Biochemist: An arginine on one of the target's strands reaches between both chains of this antibody Fv. The target is a DUF4440 domain-containing protein from Pseudomonadota.

Its sequence is: MNAIIIPSLSLLLSLEEGVWRAFVAGDADADAALLDDDFVGVYASGFSNRDEHVAPLRAGPAAVRYQLDQARLVWAAPGAGLLSYRAQWLRPNAEQEETMYISSLWLRRDGRWRNLFSQDTPVP

The starting Fv is: VH: EVQLVESGGGLVQPGGSLRLSCAASGYTFGNTLMNWVRQAPGKGLEWMGWIRTPSGYTIYADSVKGRFTFSLDTSKSTAYLQMNSLRAEDTAVYYCAREISFSGLDYWGQGTLVTVSS VL: DIQMTQSPSSLSASVGDRVTITCKASQNVNNFLAWYQQKPGKAPKALIYSASTLQSGVPYRFSGSGSGTDFTLTISSLQPEDFATYYCQQTRSRSDTFGQGTKVEIK

Predicted complex (target, then binder):
Amino acid sequence: MNAIIIPSLSLLLSLEEGVWRAFVAGDADADAALLDDDFVGVYASGFSNRDEHVAPLRAGPAAVRYQLDQARLVWAAPGAGLLSYRAQWLRPNAEQEETMYISSLWLRRDGRWRNLFSQDTPVP
Amino acid sequence: EVQLVESGGGLVQPGGSLRLSCAASGYTFGNTLMNWVRQAPGKGLEWMGWIRTPSGYTIYADSVKGRFTFSLDTSKSTAYLQMNSLRAEDTAVYYCAREISFSGLDYWGQGTLVTVSS
Amino acid sequence: DIQMTQSPSSLSASVGDRVTITCKASQNVNNFLAWYQQKPGKAPKALIYSASTLQSGVPYRFSGSGSGTDFTLTISSLQPEDFATYYCQQTRSRSDTFGQGTKVEIK
């Protein structure tokens, strides 16, 4: 029997770390592989789709330093999970660290986990 | 066990060049920052900058910008410090130090001495 | 750049004394502050990160406190092996500046 997977906190964190590794590598293909075709990002700059999330990485890394903590599994069900966490990070050419609280919805589709939705809450 | 080993230090004349190596082992090299820090005799620690794995993105301190270059060979888990146009005030022990994130420099190499004099 | 100023520049103390070293940042660094110990002729050793978190294997007599711009390293009962120079470092900005150091001498 093919088990319906309810994701753990550690699984969702490892997936989210994959996105951050793509950010620091400037690896557009790795980022694209982690996003659902219907991805929606909600950012201070507005909405983002999958292509808009991926495209900037072709010009270089989106982050040069990061750490993730305070992670919690807000909700989980077979084939889906909502992760929230704090990110502290440095953008290329930024003078100092930024802190954001991030919620990410992961969905299992076609045997793979994909990020369907992400929302950032910047700390003023 | 995390280990960092610097090599390539020595005596060099003013205006000369030297390349230092920092060989890393005991951890995954591919998602870290490698910092370079120097210490002139009898003086404090001077941060020189860092290089990000795997992208090679670099930040240099103003004191070394333009004369020093950081680079990586990820297949050898090694960071390099190329020093050009060396001056007497560059005489120091040169350390490499690992940083995972904003947690500072958790592992340091033993240091390698560079002496710039005629 | 963020300037890091340590006080005092040096101190002498006896075994068993409580020692405090301060570090002041020229602007807010949140808790992105680390402390290092360096003994003569040796590489620095990490003591504390994130202002107050003790590195693995560091004796409990060491502690760190503070946030924002004012930070303190405390040695609760000085031991002979604690003779060293201590450095703070901020890691919030793109430049990871060190304080100038505090030399601790055992009487």

What surrounds that arginine?

Structural biologist: Numbering sequentially along each chain, it is target Arg65. It forms salt bridges with heavy Glu99 and light Asp96, and lies against heavy Leu33 and heavy Phe102. All the structures and outcomes I describe are computed predictions, plausible but untested by experiment. Each mutant is compared with the template, meaning the best design so far.

Biochemist: Does heavy F102Q make the Fv a weaker binder?

Structural biologist: Yes, it is predicted to be far weaker. The ring of heavy Phe102, in CDR-H3, rests across target Arg65, Tyr66, Gln67, Gln88, Trp89 and Glu97. With glutamine, no reliable complex emerges, probably because a flexible amide cannot replace that broad aromatic face.

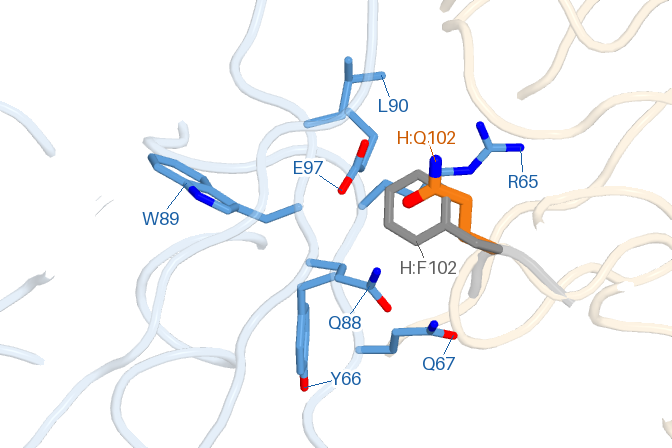
Heavy F102Q overlaid on the template's pose, with the old side chain gray, the new one orange, and target residues including Arg65, Gln88 and Trp89 blue. Dashes in these pictures mark polar contacts in a single prediction; the text counts only contacts that most of the models share.

Biochemist: I'm deciding whether to order light R92N. Does it bind better or worse than the template?

Structural biologist: Worse; predicted binding drops steeply. Light Arg92, in CDR-L3, leans on target Gln96 and holds target Glu97 through both a salt bridge and a hydrogen bond between backbones. Asparagine is short and neutral, so it cannot supply the salt bridge, which may explain why the mutant has no dependable placement.

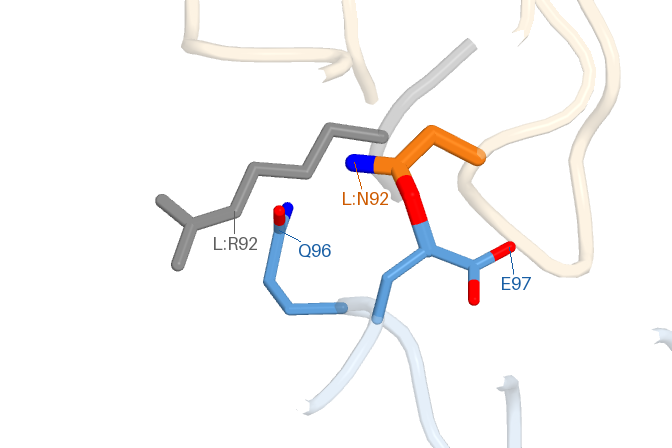
Light R92N beside target Gln96 and Glu97.

Biochemist: Which direction does binding move with light R92L?

Structural biologist: Sharply downward in the prediction, again without a settled pose. Leucine offers hydrocarbon bulk, like arginine's stem, but no charge. Since polar and greasy replacements both fail, I infer that the positive charge facing target Glu97 matters.

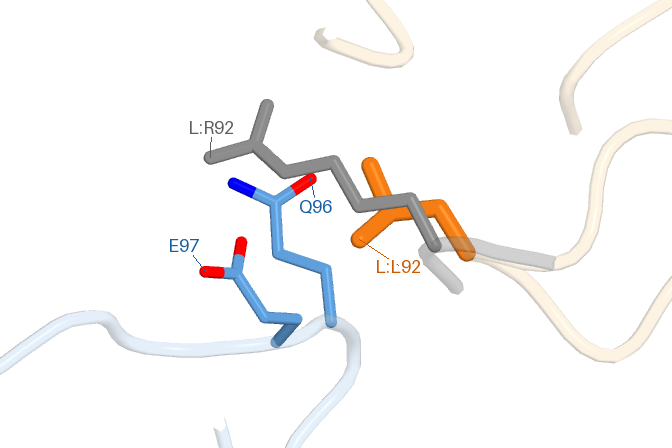
Light R92L superimposed on the template's pose, with target Gln96 and Glu97.

Biochemist: Predict the effect of heavy N31P on complex formation.

Structural biologist: It is predicted to be strongly disfavoured. Heavy Asn31, in CDR-H1, hydrogen-bonds to target Tyr66. Proline removes the side-chain amide and constrains the backbone. Either could hurt, but the mutant's pose is too uncertain to tell which.

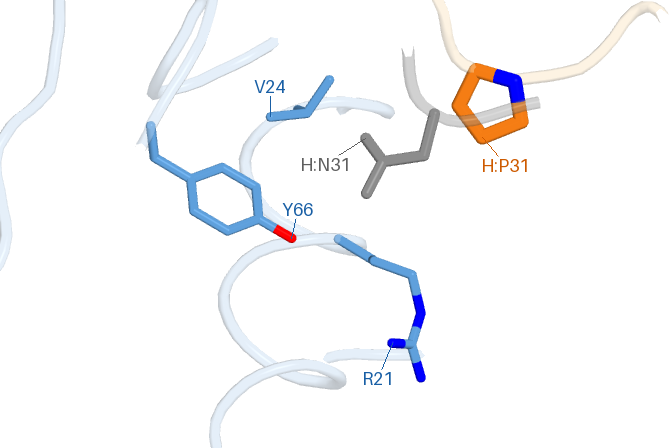
Heavy N31P with target Arg21, Val24 and Tyr66.

Biochemist: Do heavy N31M, W50H and F102Y together weaken binding?

Structural biologist: Yes, modelled binding is much weaker, with no convincing pose. Methionine lacks the amide of heavy Asn31, the partner of target Tyr66. Histidine shrinks the CDR-H2 ring lying against target Val64, and tyrosine adds a hydroxyl to the closely surrounded heavy Phe102. I can't apportion the loss among them.

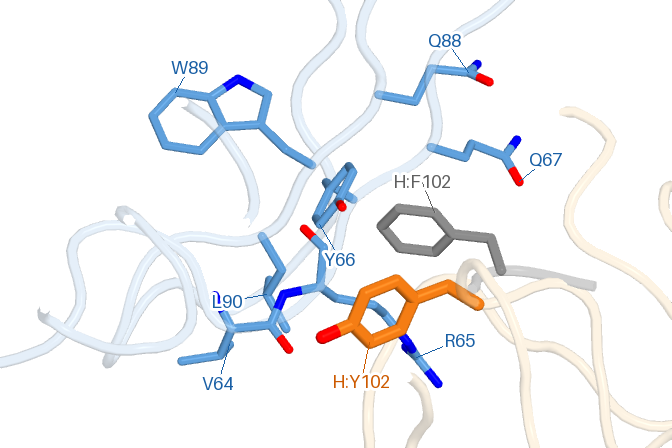
Heavy F102Y placed on the template's pose, near target Val64, Arg65, Gln88 and Trp89.

Biochemist: Suppose I order heavy F102Y and S103D with light S93N. Is that better or worse than the template?

Structural biologist: Far worse, as computed. Besides the extra hydroxyl on the ring, it puts a negative charge at heavy Ser103, which only grazes target Gln67. Light Ser93 bonds to target Arg65 through its backbone, which asparagine could in principle still do. Without a trustworthy pose, the cause stays open.

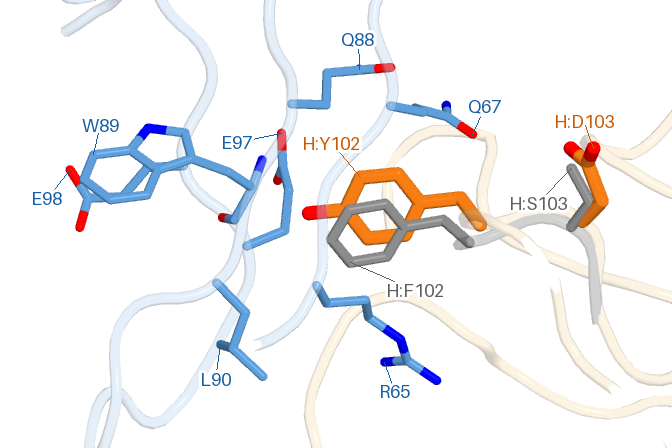
Heavy F102Y and S103D overlaid on the template's pose, with target Arg65, Gln67, Gln88 and Glu97.

Biochemist: Which way does binding go with heavy N31L, Y57F and F102Y?

Structural biologist: Predicted binding falls a long way, and the new contacts are unresolved. Leucine replaces the polar partner of target Tyr66. Heavy Tyr57, in CDR-H2, touches target Val64 and Pro92 and hydrogen-bonds to target Asn93; phenylalanine keeps its ring but drops the hydroxyl. Heavy F102Y is a recurring suspect, though it never appears alone.

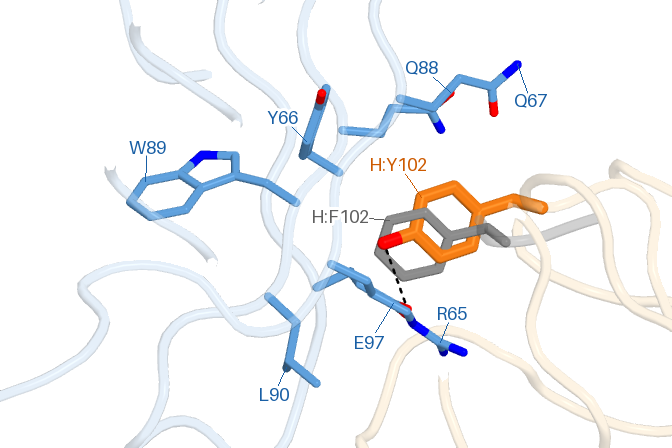
Heavy F102Y among target Arg65, Tyr66, Gln88 and Trp89.

Biochemist: What do you predict for complex formation with heavy E99Q?

Structural biologist: It is predicted to be favoured, and this mutant becomes the template. The salt bridge from this CDR-H3 position to target Arg65 becomes a hydrogen bond. That arginine also gains a bond to the backbone of heavy Ser101 and loses one to the backbone of light Thr91. Light Asp96 still balances its charge, so perhaps another carboxylate costs more to strip of water than it repays.

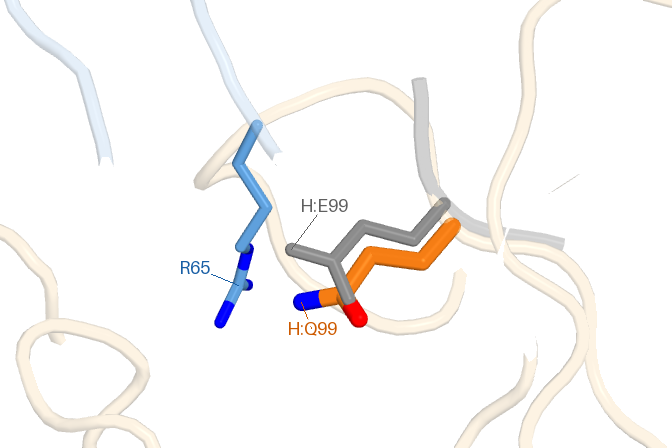
Heavy E99Q next to target Arg65.

Biochemist: Does heavy S55I with light S93T and D96N make a weaker binder?

Structural biologist: Yes, far weaker by prediction. Both serines only brush the target, whereas heavy Ile55 meets target Ala25, and light Thr93 meets target Gln96 while its backbone bonds to target Arg65. Heavy Arg52 also reaches target Val64. However, heavy Trp50 loses contact with target Leu90, and heavy Pro54 with target Ala25. Light Asn96 offers target Arg65 only a hydrogen bond, and I suspect that removing the arginine's remaining salt bridge outweighs the gains.

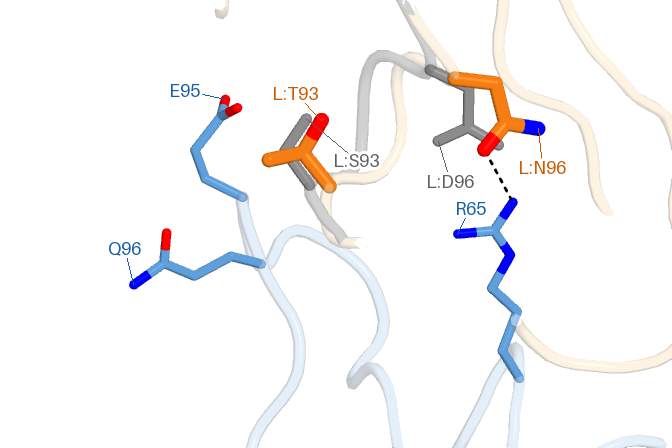
Light S93T and D96N with target Arg65, Glu95 and Gln96.

Biochemist: I'm considering heavy Y57S and F102L with light S93K. Better or worse than the template?

Structural biologist: Worse; expected binding drops heavily, and no clear arrangement emerges. Serine removes the ring covering target Val64 and Pro92, leucine replaces the flat face of heavy Phe102, and lysine brings a positive charge near target Arg65. Any of these could contribute.

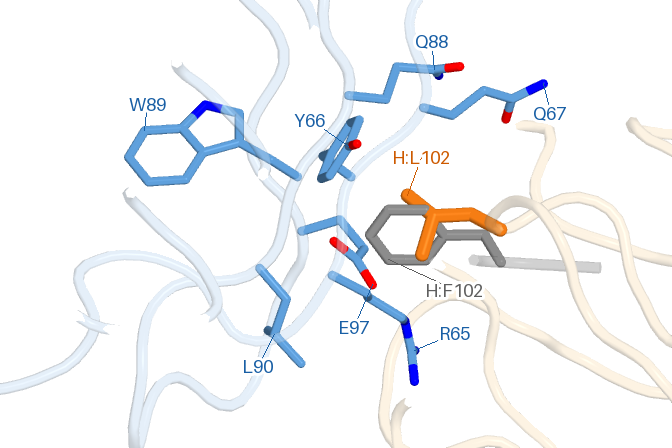
Heavy F102L with target Arg65, Gln67, Gln88 and Trp89.

Biochemist: Where does binding move with heavy Y57F and light R94K?

Structural biologist: Upward, in the prediction, and both changes join the template. Heavy Phe57 gives up the hydrogen bonds to target Asn93 but stays against target Val64 and Pro92. In CDR-L3, light Lys94 sheds arginine's contacts with target Asn93 and Ala94, keeps the backbone pairing with target Glu95, and adds a salt bridge to it. Target Arg65 switches back from the backbone of heavy Ser101 to that of light Thr91. The new charge pair may help, but neither change is isolated.

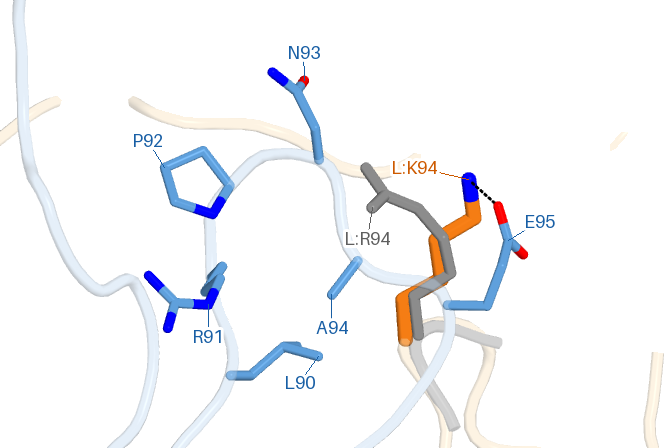
Light R94K beside the target stretch from Leu90 to Glu95.

Biochemist: Predict how heavy G30D and F102L affect complex formation.

Structural biologist: It is predicted to be heavily disfavoured, with no credible pose. Heavy Gly30 has no persistent target contact, though aspartate could disturb CDR-H1. Leucine again removes the heavy Phe102 ring, which now also touches target Leu90. That seems the likelier cause, given the glutamine result there.

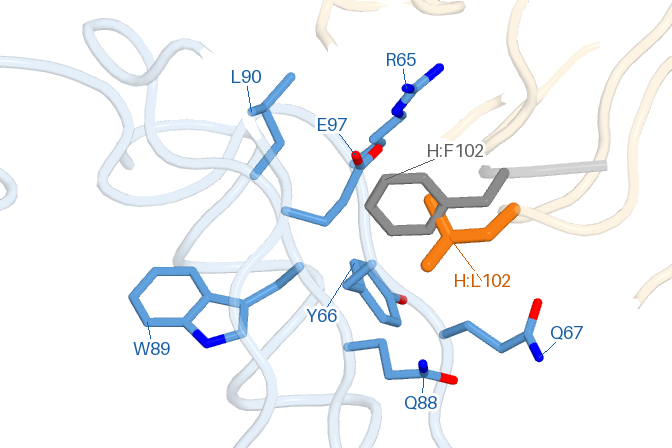
Heavy F102L amid target Arg65, Trp89, Leu90 and Glu97.

Biochemist: Do heavy R52Q, P54L and I100Y make it a weaker binder?

Structural biologist: No, a stronger one is predicted, and the template takes all three. In CDR-H2, heavy Gln52 keeps arginine's contact with target Val24, and also nestles against target Val64 and hydrogen-bonds to its backbone. Heavy Leu54 covers target Val24 as well as Ala25, which proline already touches. Uncharged side chains plausibly suit this hydrophobic patch. Neither isoleucine nor tyrosine at heavy 100 steadily touches the target, so contacts cannot explain any contribution from there.

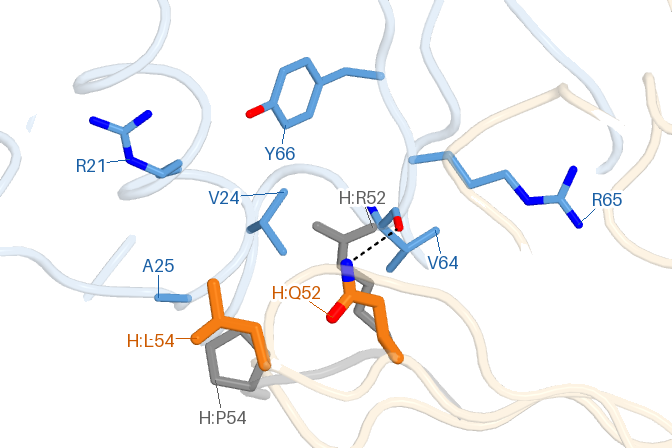
Heavy R52Q and P54L with target Val24, Ala25 and Val64.

Biochemist: If I order heavy W50R with light R92L and D96N, should I expect better or worse binding?

Structural biologist: Expect much worse; the prediction gives no reliable pose. Heavy Trp50 lies against target Val64, Arg65 and Leu90, so arginine there would probably bring like charges together. The light changes remove the charges that pair with target Glu97 and Arg65. Light R92L is already damaging alone in the starting design, so it may account for much of the loss.

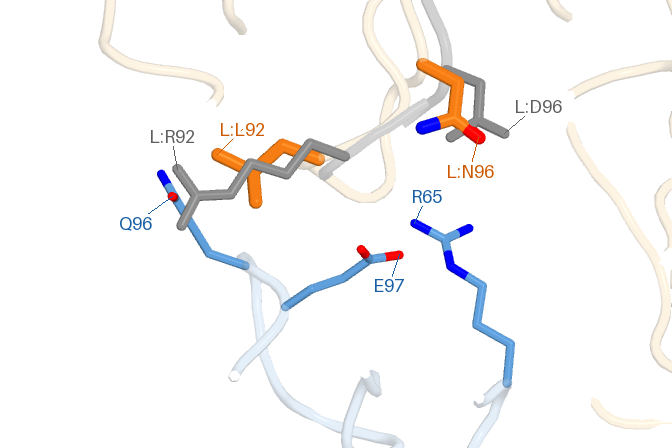
Light R92L and D96N with target Arg65, Gln96 and Glu97.

Biochemist: Which direction does binding move with heavy F102Y plus light R92K and S93H?

Structural biologist: Steeply downward in the prediction, so the template stays. Heavy Tyr102 keeps most of the ring's contacts and hydrogen-bonds to the backbone of target Leu90. Light His93, like serine, hardly engages the target. Light Lys92 retains the salt bridge to target Glu97 but loses the backbone pairing, and light Lys94 loses its own with target Glu95. Although the backbone of heavy Ser101 regains its bond to target Arg65, CDR-L3 seems to loosen, suggesting that charge alone is not enough. None of these changes is isolated, however.

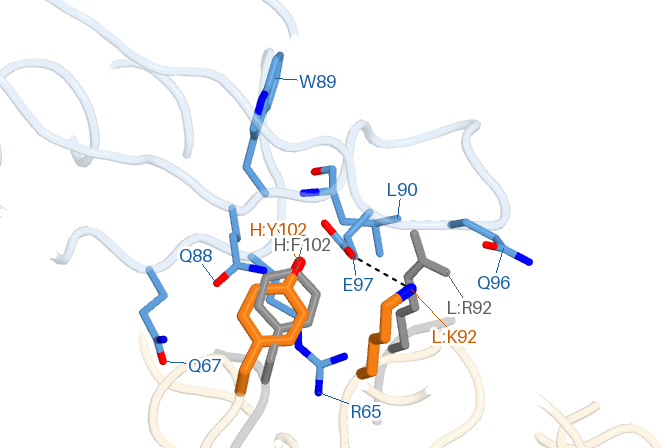
Heavy F102Y and light R92K with target Arg65, Leu90 and Glu97.

Biochemist: Which design comes out best overall?

Structural biologist: The one carrying heavy R52Q, P54L, Y57F, E99Q and I100Y with light R94K. It is predicted to bind far better than the starting Fv.

Its sequence is: VH: EVQLVESGGGLVQPGGSLRLSCAASGYTFGNTLMNWVRQAPGKGLEWMGWIQTLSGFTIYADSVKGRFTFSLDTSKSTAYLQMNSLRAEDTAVYYCARQYSFSGLDYWGQGTLVTVSS VL: DIQMTQSPSSLSASVGDRVTITCKASQNVNNFLAWYQQKPGKAPKALIYSASTLQSGVPYRFSGSGSGTDFTLTISSLQPEDFATYYCQQTRSKSDTFGQGTKVEIK

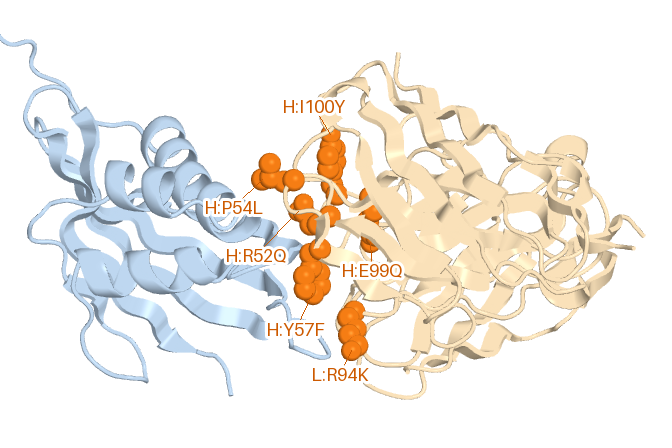
The whole final complex, with the target pale blue, the binder pale orange, and side chains that differ from the start as orange spheres.

Biochemist: What does this target want from a binder?

Structural biologist: The predictions favour phenylalanine at heavy 102 across the target's strands, and an acid at light 96 with a neutral amide at heavy 99 around target Arg65. They favour light Arg92 and Lys94, pairing with target Glu97 and Glu95 through both charge and backbone. Over target Val24, Ala25, Val64 and Pro92, they favour the uncharged set of heavy Trp50, Gln52, Leu54 and Phe57, with heavy Asn31 kept for target Tyr66. They argue against replacing heavy Phe102 or light Arg92, putting proline at heavy 31, or leaving target Arg65 without an acidic partner.